Shaping a minibinder against a bacterial PI3K/PI4K catalytic domain-containing protein

An arginine on a loop of the target, a bacterial PI3K/PI4K catalytic domain-containing protein, meets this 76-residue minibinder where its second helix turns toward its third. The structures and binding outcomes described here all come from computer prediction, not measurement.

Target sequence: MSSDAEALLALSTAPIDIEGRMPNSSNATFLVQVGDPEAGIKGIYKPLRGERPLWDFPAGLYKREVAAYLLSESLGYHLVPPTVMRDGPLGEGSLQLFVDYDPEEHYFIIYEQRPDLHERLKAMAVFDVVANNTDRKGGHVLLDNDGAIWGIDHGVCFSDDFKLRTVIWDFAGQTIADSFLAPLESLMHSVPISVAALLSDNEIEAMLERTEWLLENRVFPTPESRYQYPWPLL

Starting binder: MRDFKGMSIEEIEELLARGAEENMSIEELRALIQRILDLWEEQDDDPDNLRALSRLYARVIRALRRIRKERGLPPI

Folding the sequences together gives this model.
């Protein structure tokens, strides 16, 4: 696996060639070759031009993909594949490192069969509250061939209205470990400039309110209704 | 063919604990999915029921996807 620095350099600078459109996405989502095919780097490209208008999110969902990566790195959770903003073949968009994974190993299988990975799933549950992720489907939790856990598809995150929808409720009521909470304290004191540049002031304020809630309560939240589950669940 | 009408969450859990979905036809798997969706709409947002139904749904969908792939049918 390339280091993040090598991946970020390739994603930021190498030529992008569209190989095909990904199925089962509301927004146009493309598998792309990044640079020399022999290097084996592929990306997921989501151009602004391919976004469908949403009632509850402004245009620019691709910026939220980049913000999710930057937030994950700033918290030290390392949950999101390297993601950059890029002017690609269809204009400005997000370009994210493609991760090889088995589609049959979605959240529900990982939770059931891999208790050794539950700490990574807990990190994702915390991350999704902070990010206000409205679409954490089971298939958006990936286990790659090297055994790493990744979250993908963050285009509908960071709304200033709380709208969390996730399948990750198996830890509800448990105490959140200090190792996950300490970075949240740092976030309360200093939001990375790179994240703040991608979101509105209201969205940043709301993110800090959710972060403060986690710091005050120190437990994984419990779902209050079926509407806090994403549909479809996978 | 089996009719899952009236089955409770617990009865479906017991059925799947035995691995029964591996021996079901496509039509039976669709009927079981429909029963799970009916229960989803009927329940009163109890967190334990929501978690149980989400796991049952994912498990039956996995079985349906596997049998369709084995038969060369389009993915769902």

That arginine is Arg226, and like every residue numbered above 100, it belongs to the target. Each mutant is made from the current lead, initially the starting binder.

Glu41, in helix 2, holds Arg226 by a salt bridge and a backbone hydrogen bond, while Arg65, in helix 3, grazes Leu234. Does the Glu41Met, Arg65His mutant bind less well than the current lead? No, it is predicted to bind about as well, and is set aside. Only the backbone bond remains, suggesting this salt bridge is dispensable.

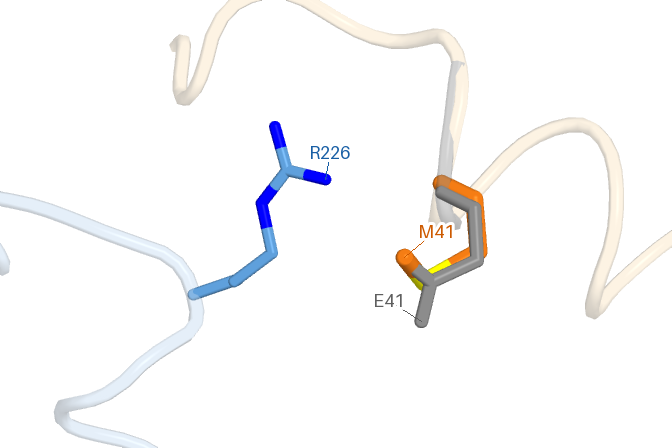
Glu41Met beside target Arg226, with the old side chain gray, the new one orange and the target blue. Dashes in these pictures mark polar contacts in a single prediction; a bond that most other predictions lack is treated as absent in the text.

Ala58, in helix 3, rests against Phe108 and Leu234, and Glu41 still pairs with Arg226. Do Glu41Val and Ala58Val push affinity up or down? Up, by prediction, and both are kept. Val41 retains the backbone bond and Val58 adds Leu233, though Ile61 eases off Leu234. Extra hydrophobic contact may help, but neither mutation can be credited alone.

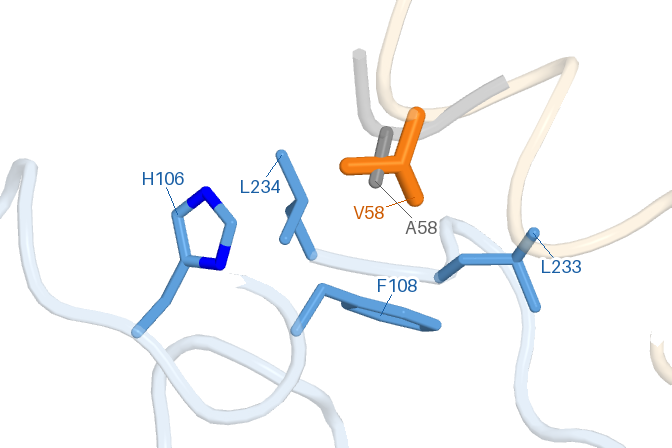
Ala58Val among target His106, Phe108, Leu233 and Leu234.

In helix 2, Leu37 lies against Trp231 and Val41 bonds to Arg226. Does the Leu37Gln, Val41Pro mutant bind more tightly? No; predicted binding is far weaker, and the lead stands. Both positions keep their partners and Asp44 gains a salt bridge to Arg226, but Gln43 and Asp45 lose their hydrogen bonds to it. Proline may distort the adjoining loop, and polar glutamine probably suits tryptophan less well.

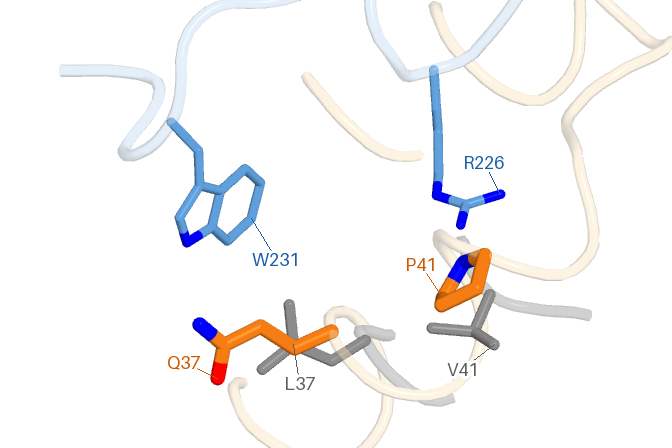
Val41Pro and Leu37Gln with target Arg226 and Trp231.

Asn23, in a loop, has no lasting target contact, while Ser54, in helix 3, touches Tyr229. Up, down or flat: how do Asn23Glu and Ser54Ala affect binding? Up, in the model, making this the current lead. Glu23 stays clear of the target and Ala54 still meets Tyr229, so the contacts leave the gain unexplained. Alanine may steady the helix.

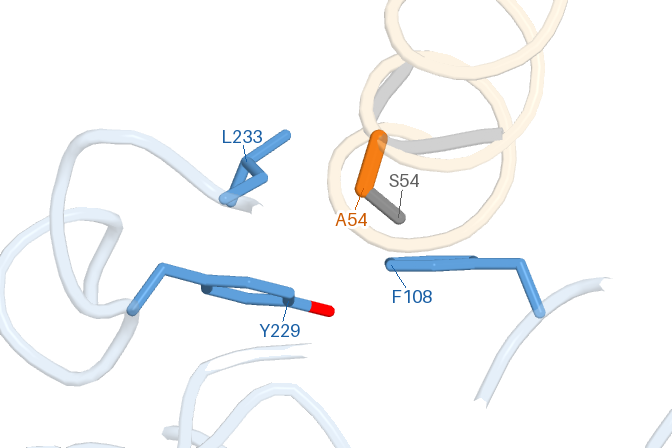
Ser54Ala near target Phe108, Tyr229 and Leu233.

Arg2 sits in the binder's opening loop, away from the target. Does Arg2His strengthen or weaken the complex? It is predicted to do neither, and is not kept. Histidine also finds no partner, as seems natural this far from the interface.

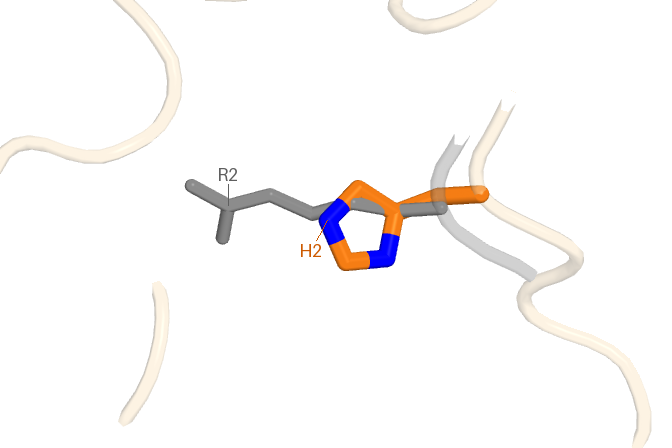
Arg2His, with no target residue near enough to draw.

Leu37 touches Trp231, and Leu50, in helix 3, nestles against Ser225, Arg226 and Tyr229. If Leu37Phe and Leu50Asn were the only changes, would binding remain the same? No, computed binding falls sharply, so both leucines stay. Phe37 loses Trp231 and Asn50 loses Ser225. The ring may fit poorly, and asparagine offers less nonpolar surface.

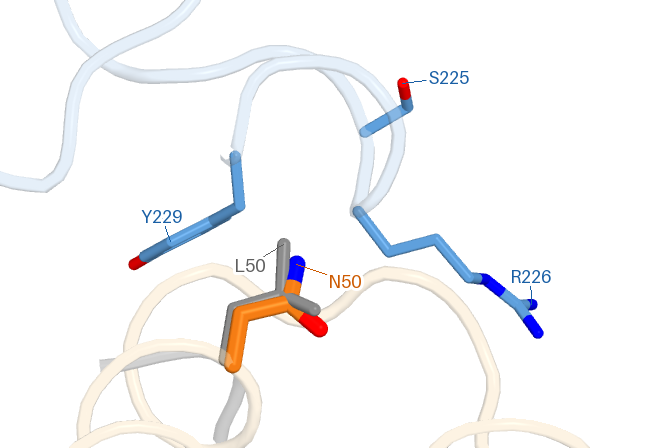
Leu50Asn against target Ser225, Arg226 and Tyr229.

Loop residue Asp44 brushes Arg226, and Ile61, in helix 3, just reaches Leu234. Does the Asp44Val, Ile61Val mutant bind less well? Yes, much less well by prediction, and it is dropped. Val44 skims Glu224 and Ser225, while Val61 loses touch. Trp40 also leaves Trp231, and Asp45 gives up Ser225 and its hydrogen bond to Arg226, suggesting a shifted binder loop.

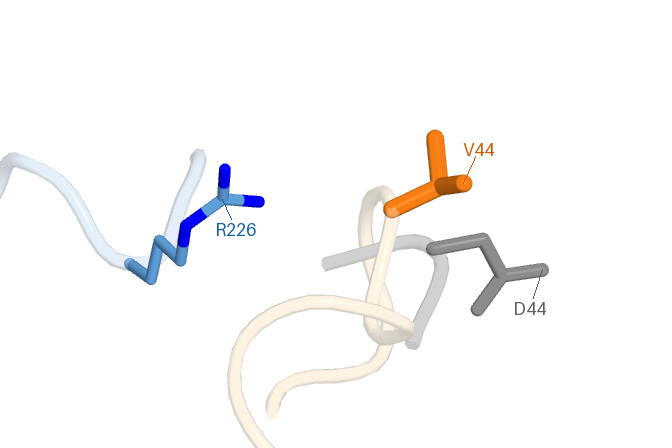
Asp44Val beside target Arg226.

In helix 3, Pro47 leans on Thr222 and Pro223, and Ala54 on Tyr229. Would you expect Pro47Ala and Ala54Met to move affinity up or down? Down, the model says, and neither is kept. Ala47 retains only Pro223. Met54 adds Phe108, Val167 and Leu233, but Leu50 loses Ser225 and Val58 loses Leu233 and Leu234. The longer side chain may crowd out its neighbors.

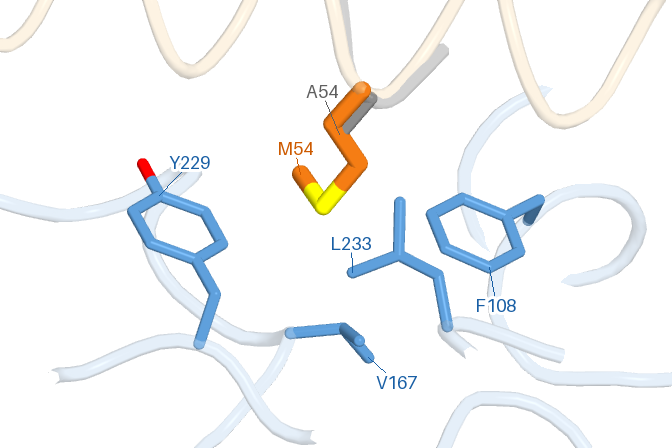
Ala54Met among target Phe108, Val167, Tyr229 and Leu233.

Tyr57, in helix 3, covers Trp231 and Leu233. Does the Tyr57Ser mutant bind more tightly than the current lead? No; predicted binding is weaker, so tyrosine stays. Serine scarcely reaches Leu233, and is probably too small and polar to replace a ring on this hydrophobic patch.

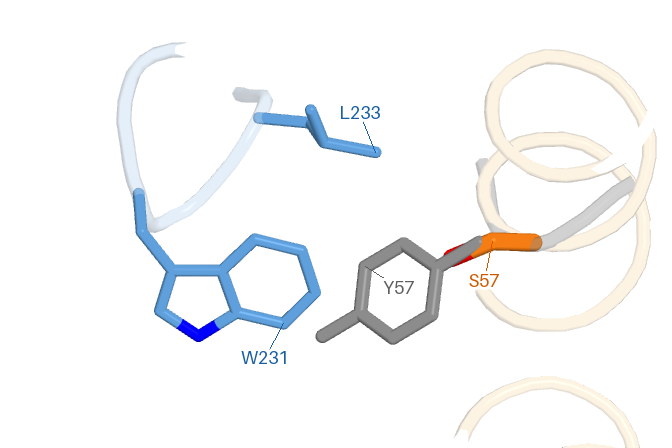
Tyr57Ser with target Trp231 and Leu233.

Loop residue Asp45 lies along Ser225 and Arg226, pairing with the arginine's charge and hydrogen bonding to its backbone. Pro47 touches Thr222 and Pro223. Is binding up, down or flat with Asp45Pro and Pro47Gly? Far down in the prediction, and the lead is unchanged. Pro45 merely rests on Glu224 and Ser225, Gly47 has no stable contact, and packing shifts along helix 3. Proline cannot replace aspartate's polar bonds, and glycine may loosen the helix.

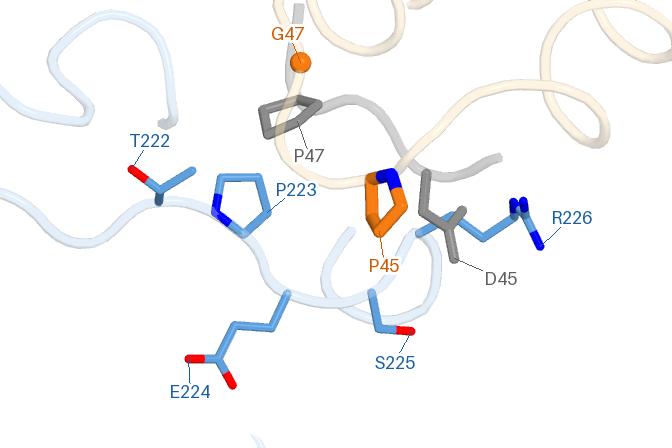
Asp45Pro and Pro47Gly along target Thr222 through Arg226.

Ile61 makes only glancing contact with Leu234. Does Ile61Phe strengthen or weaken the complex? Neither, as modelled, so isoleucine remains. Phenylalanine does settle against Leu234, but this contact may be too peripheral to matter.

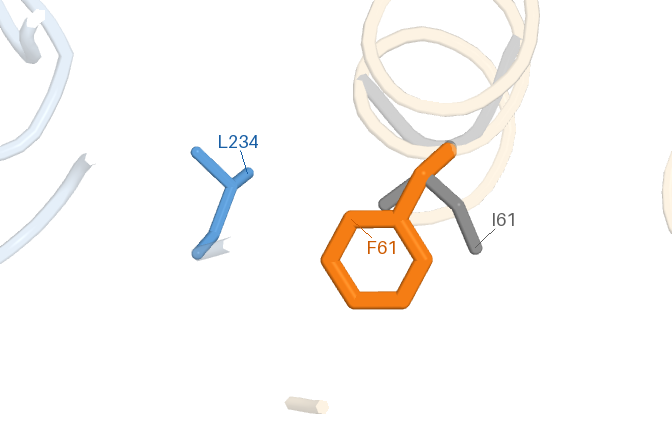
Ile61Phe beside target Leu234.

Leu50 meets Ser225, Arg226 and Tyr229, while its neighbor Arg51 touches Trp169 and forms a salt bridge with Asp170. With Leu50Ile and Arg51Met, would binding stay the same? No, it is predicted to drop steeply, and the mutant is discarded. Ile50 keeps the same partners, while Met51 lies on Trp169 and Pro223 without the bridge. Elsewhere, Val41's bond and Asp45's packing with Arg226 disappear, as does Arg62's bridge to Glu104. Either the lost charge or isoleucine's branching could be responsible.

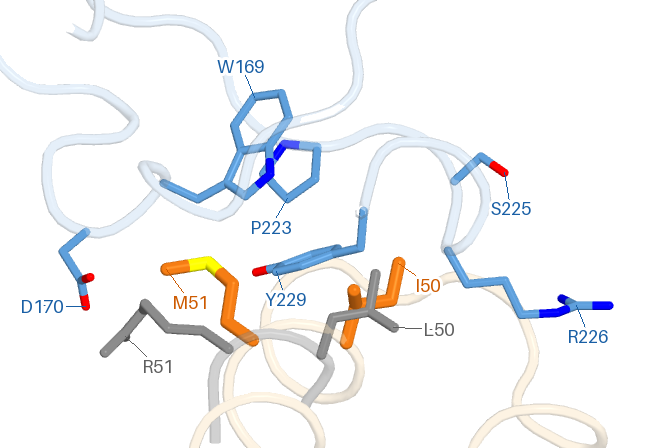
Leu50Ile and Arg51Met with target Trp169, Asp170, Pro223, Ser225, Arg226 and Tyr229.

Loop residue Gln43 hydrogen bonds to Arg226 through its backbone. Does the Gln43Asp mutant bind less well? No, about as well by prediction, and the lead stands. The bond persists, probably because it needs no particular side chain. Trp40 gains a backbone bond to Arg226, while Asp45 stops packing against that arginine.

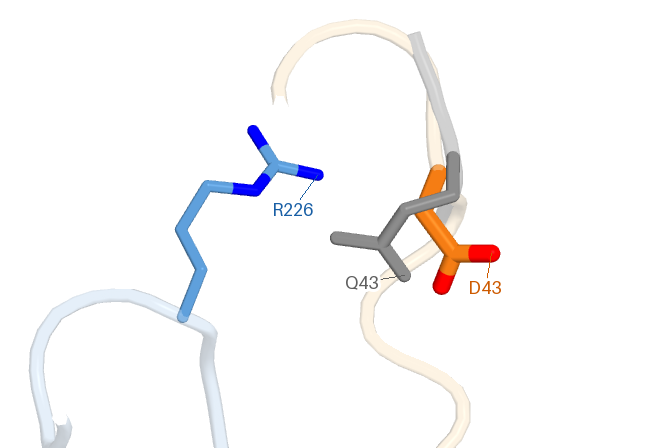
Gln43Asp beside target Arg226.

Arg62, in helix 3, forms a salt bridge with Glu104 and touches Ile109. Does Arg62Asp push affinity up or down? Up, as computed, and this becomes the current lead. Asp62 instead rests against His106 and hydrogen bonds to it, while Trp40 gains a backbone bond to Arg226 and Ala54 reaches Phe108. The short hydrogen bond acceptor may let the binder seat more closely.

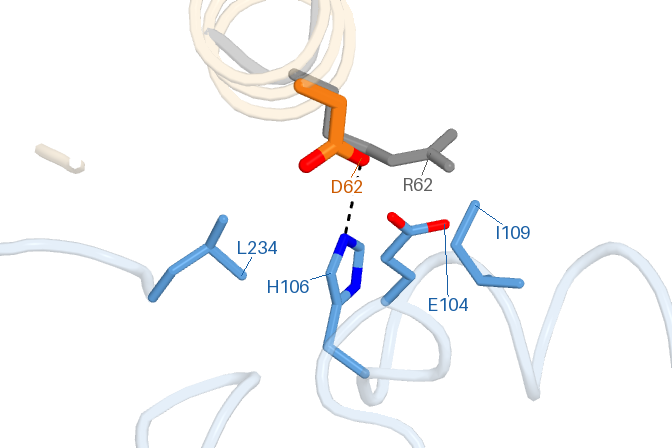
Arg62Asp among target Glu104, His106, Ile109 and Leu234.

Ile12, in helix 1, has no regular target partner, whereas Val58 meets Phe108, Leu233 and Leu234. Does the Ile12Val, Val58Ala mutant bind more tightly? No, predicted binding is essentially unchanged, and neither mutation is kept. Ala58 holds only Phe108 and Trp40 loses Trp231, but Ile61 returns to Leu234, perhaps compensating.

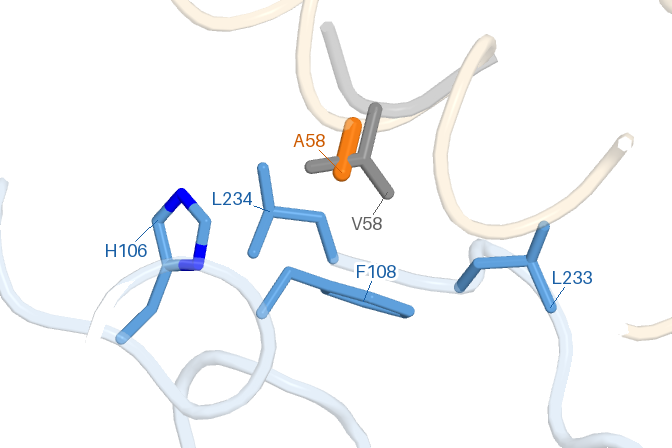
Val58Ala among target His106, Phe108, Leu233 and Leu234.

The best design overall carries Asn23Glu, Glu41Val, Ser54Ala, Ala58Val and Arg62Asp. It is predicted to bind far better than the starting binder, with a confidently modelled interface.

Final binder: MRDFKGMSIEEIEELLARGAEEEMSIEELRALIQRILDLWVEQDDDPDNLRALARLYVRVIDALRRIRKERGLPPI

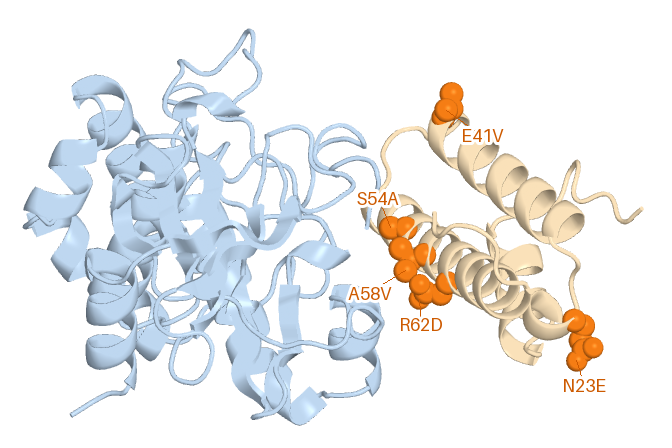
The final complex, with the target pale blue, the binder pale orange and the changed side chains as orange spheres.

What does this target want from a binder? The predictions favor a cradle for its Arg226, built from the binder's backbone at 40, 41 and 43 and an aspartate at 45. They also favor nonpolar cover for nearby target residues: Leu37 and Trp40 on Trp231, Pro47 on Pro223, Leu50 on Tyr229, and aromatic Tyr57 across Trp231 and Leu233. Along helix 3, they favor arginine at 51 facing Asp170, a small alanine at 54, valine or alanine at 58 against Phe108, and aspartate at 62 for His106.

The predictions argue against trimming Tyr57 to serine. Less certainly, because these mutations come in pairs, they disfavor proline at 41 or 45, valine at 44, methionine at 54, and replacing Leu37, Pro47, Leu50 or Arg51. A new contact appears to be worth little when it unsettles those around it.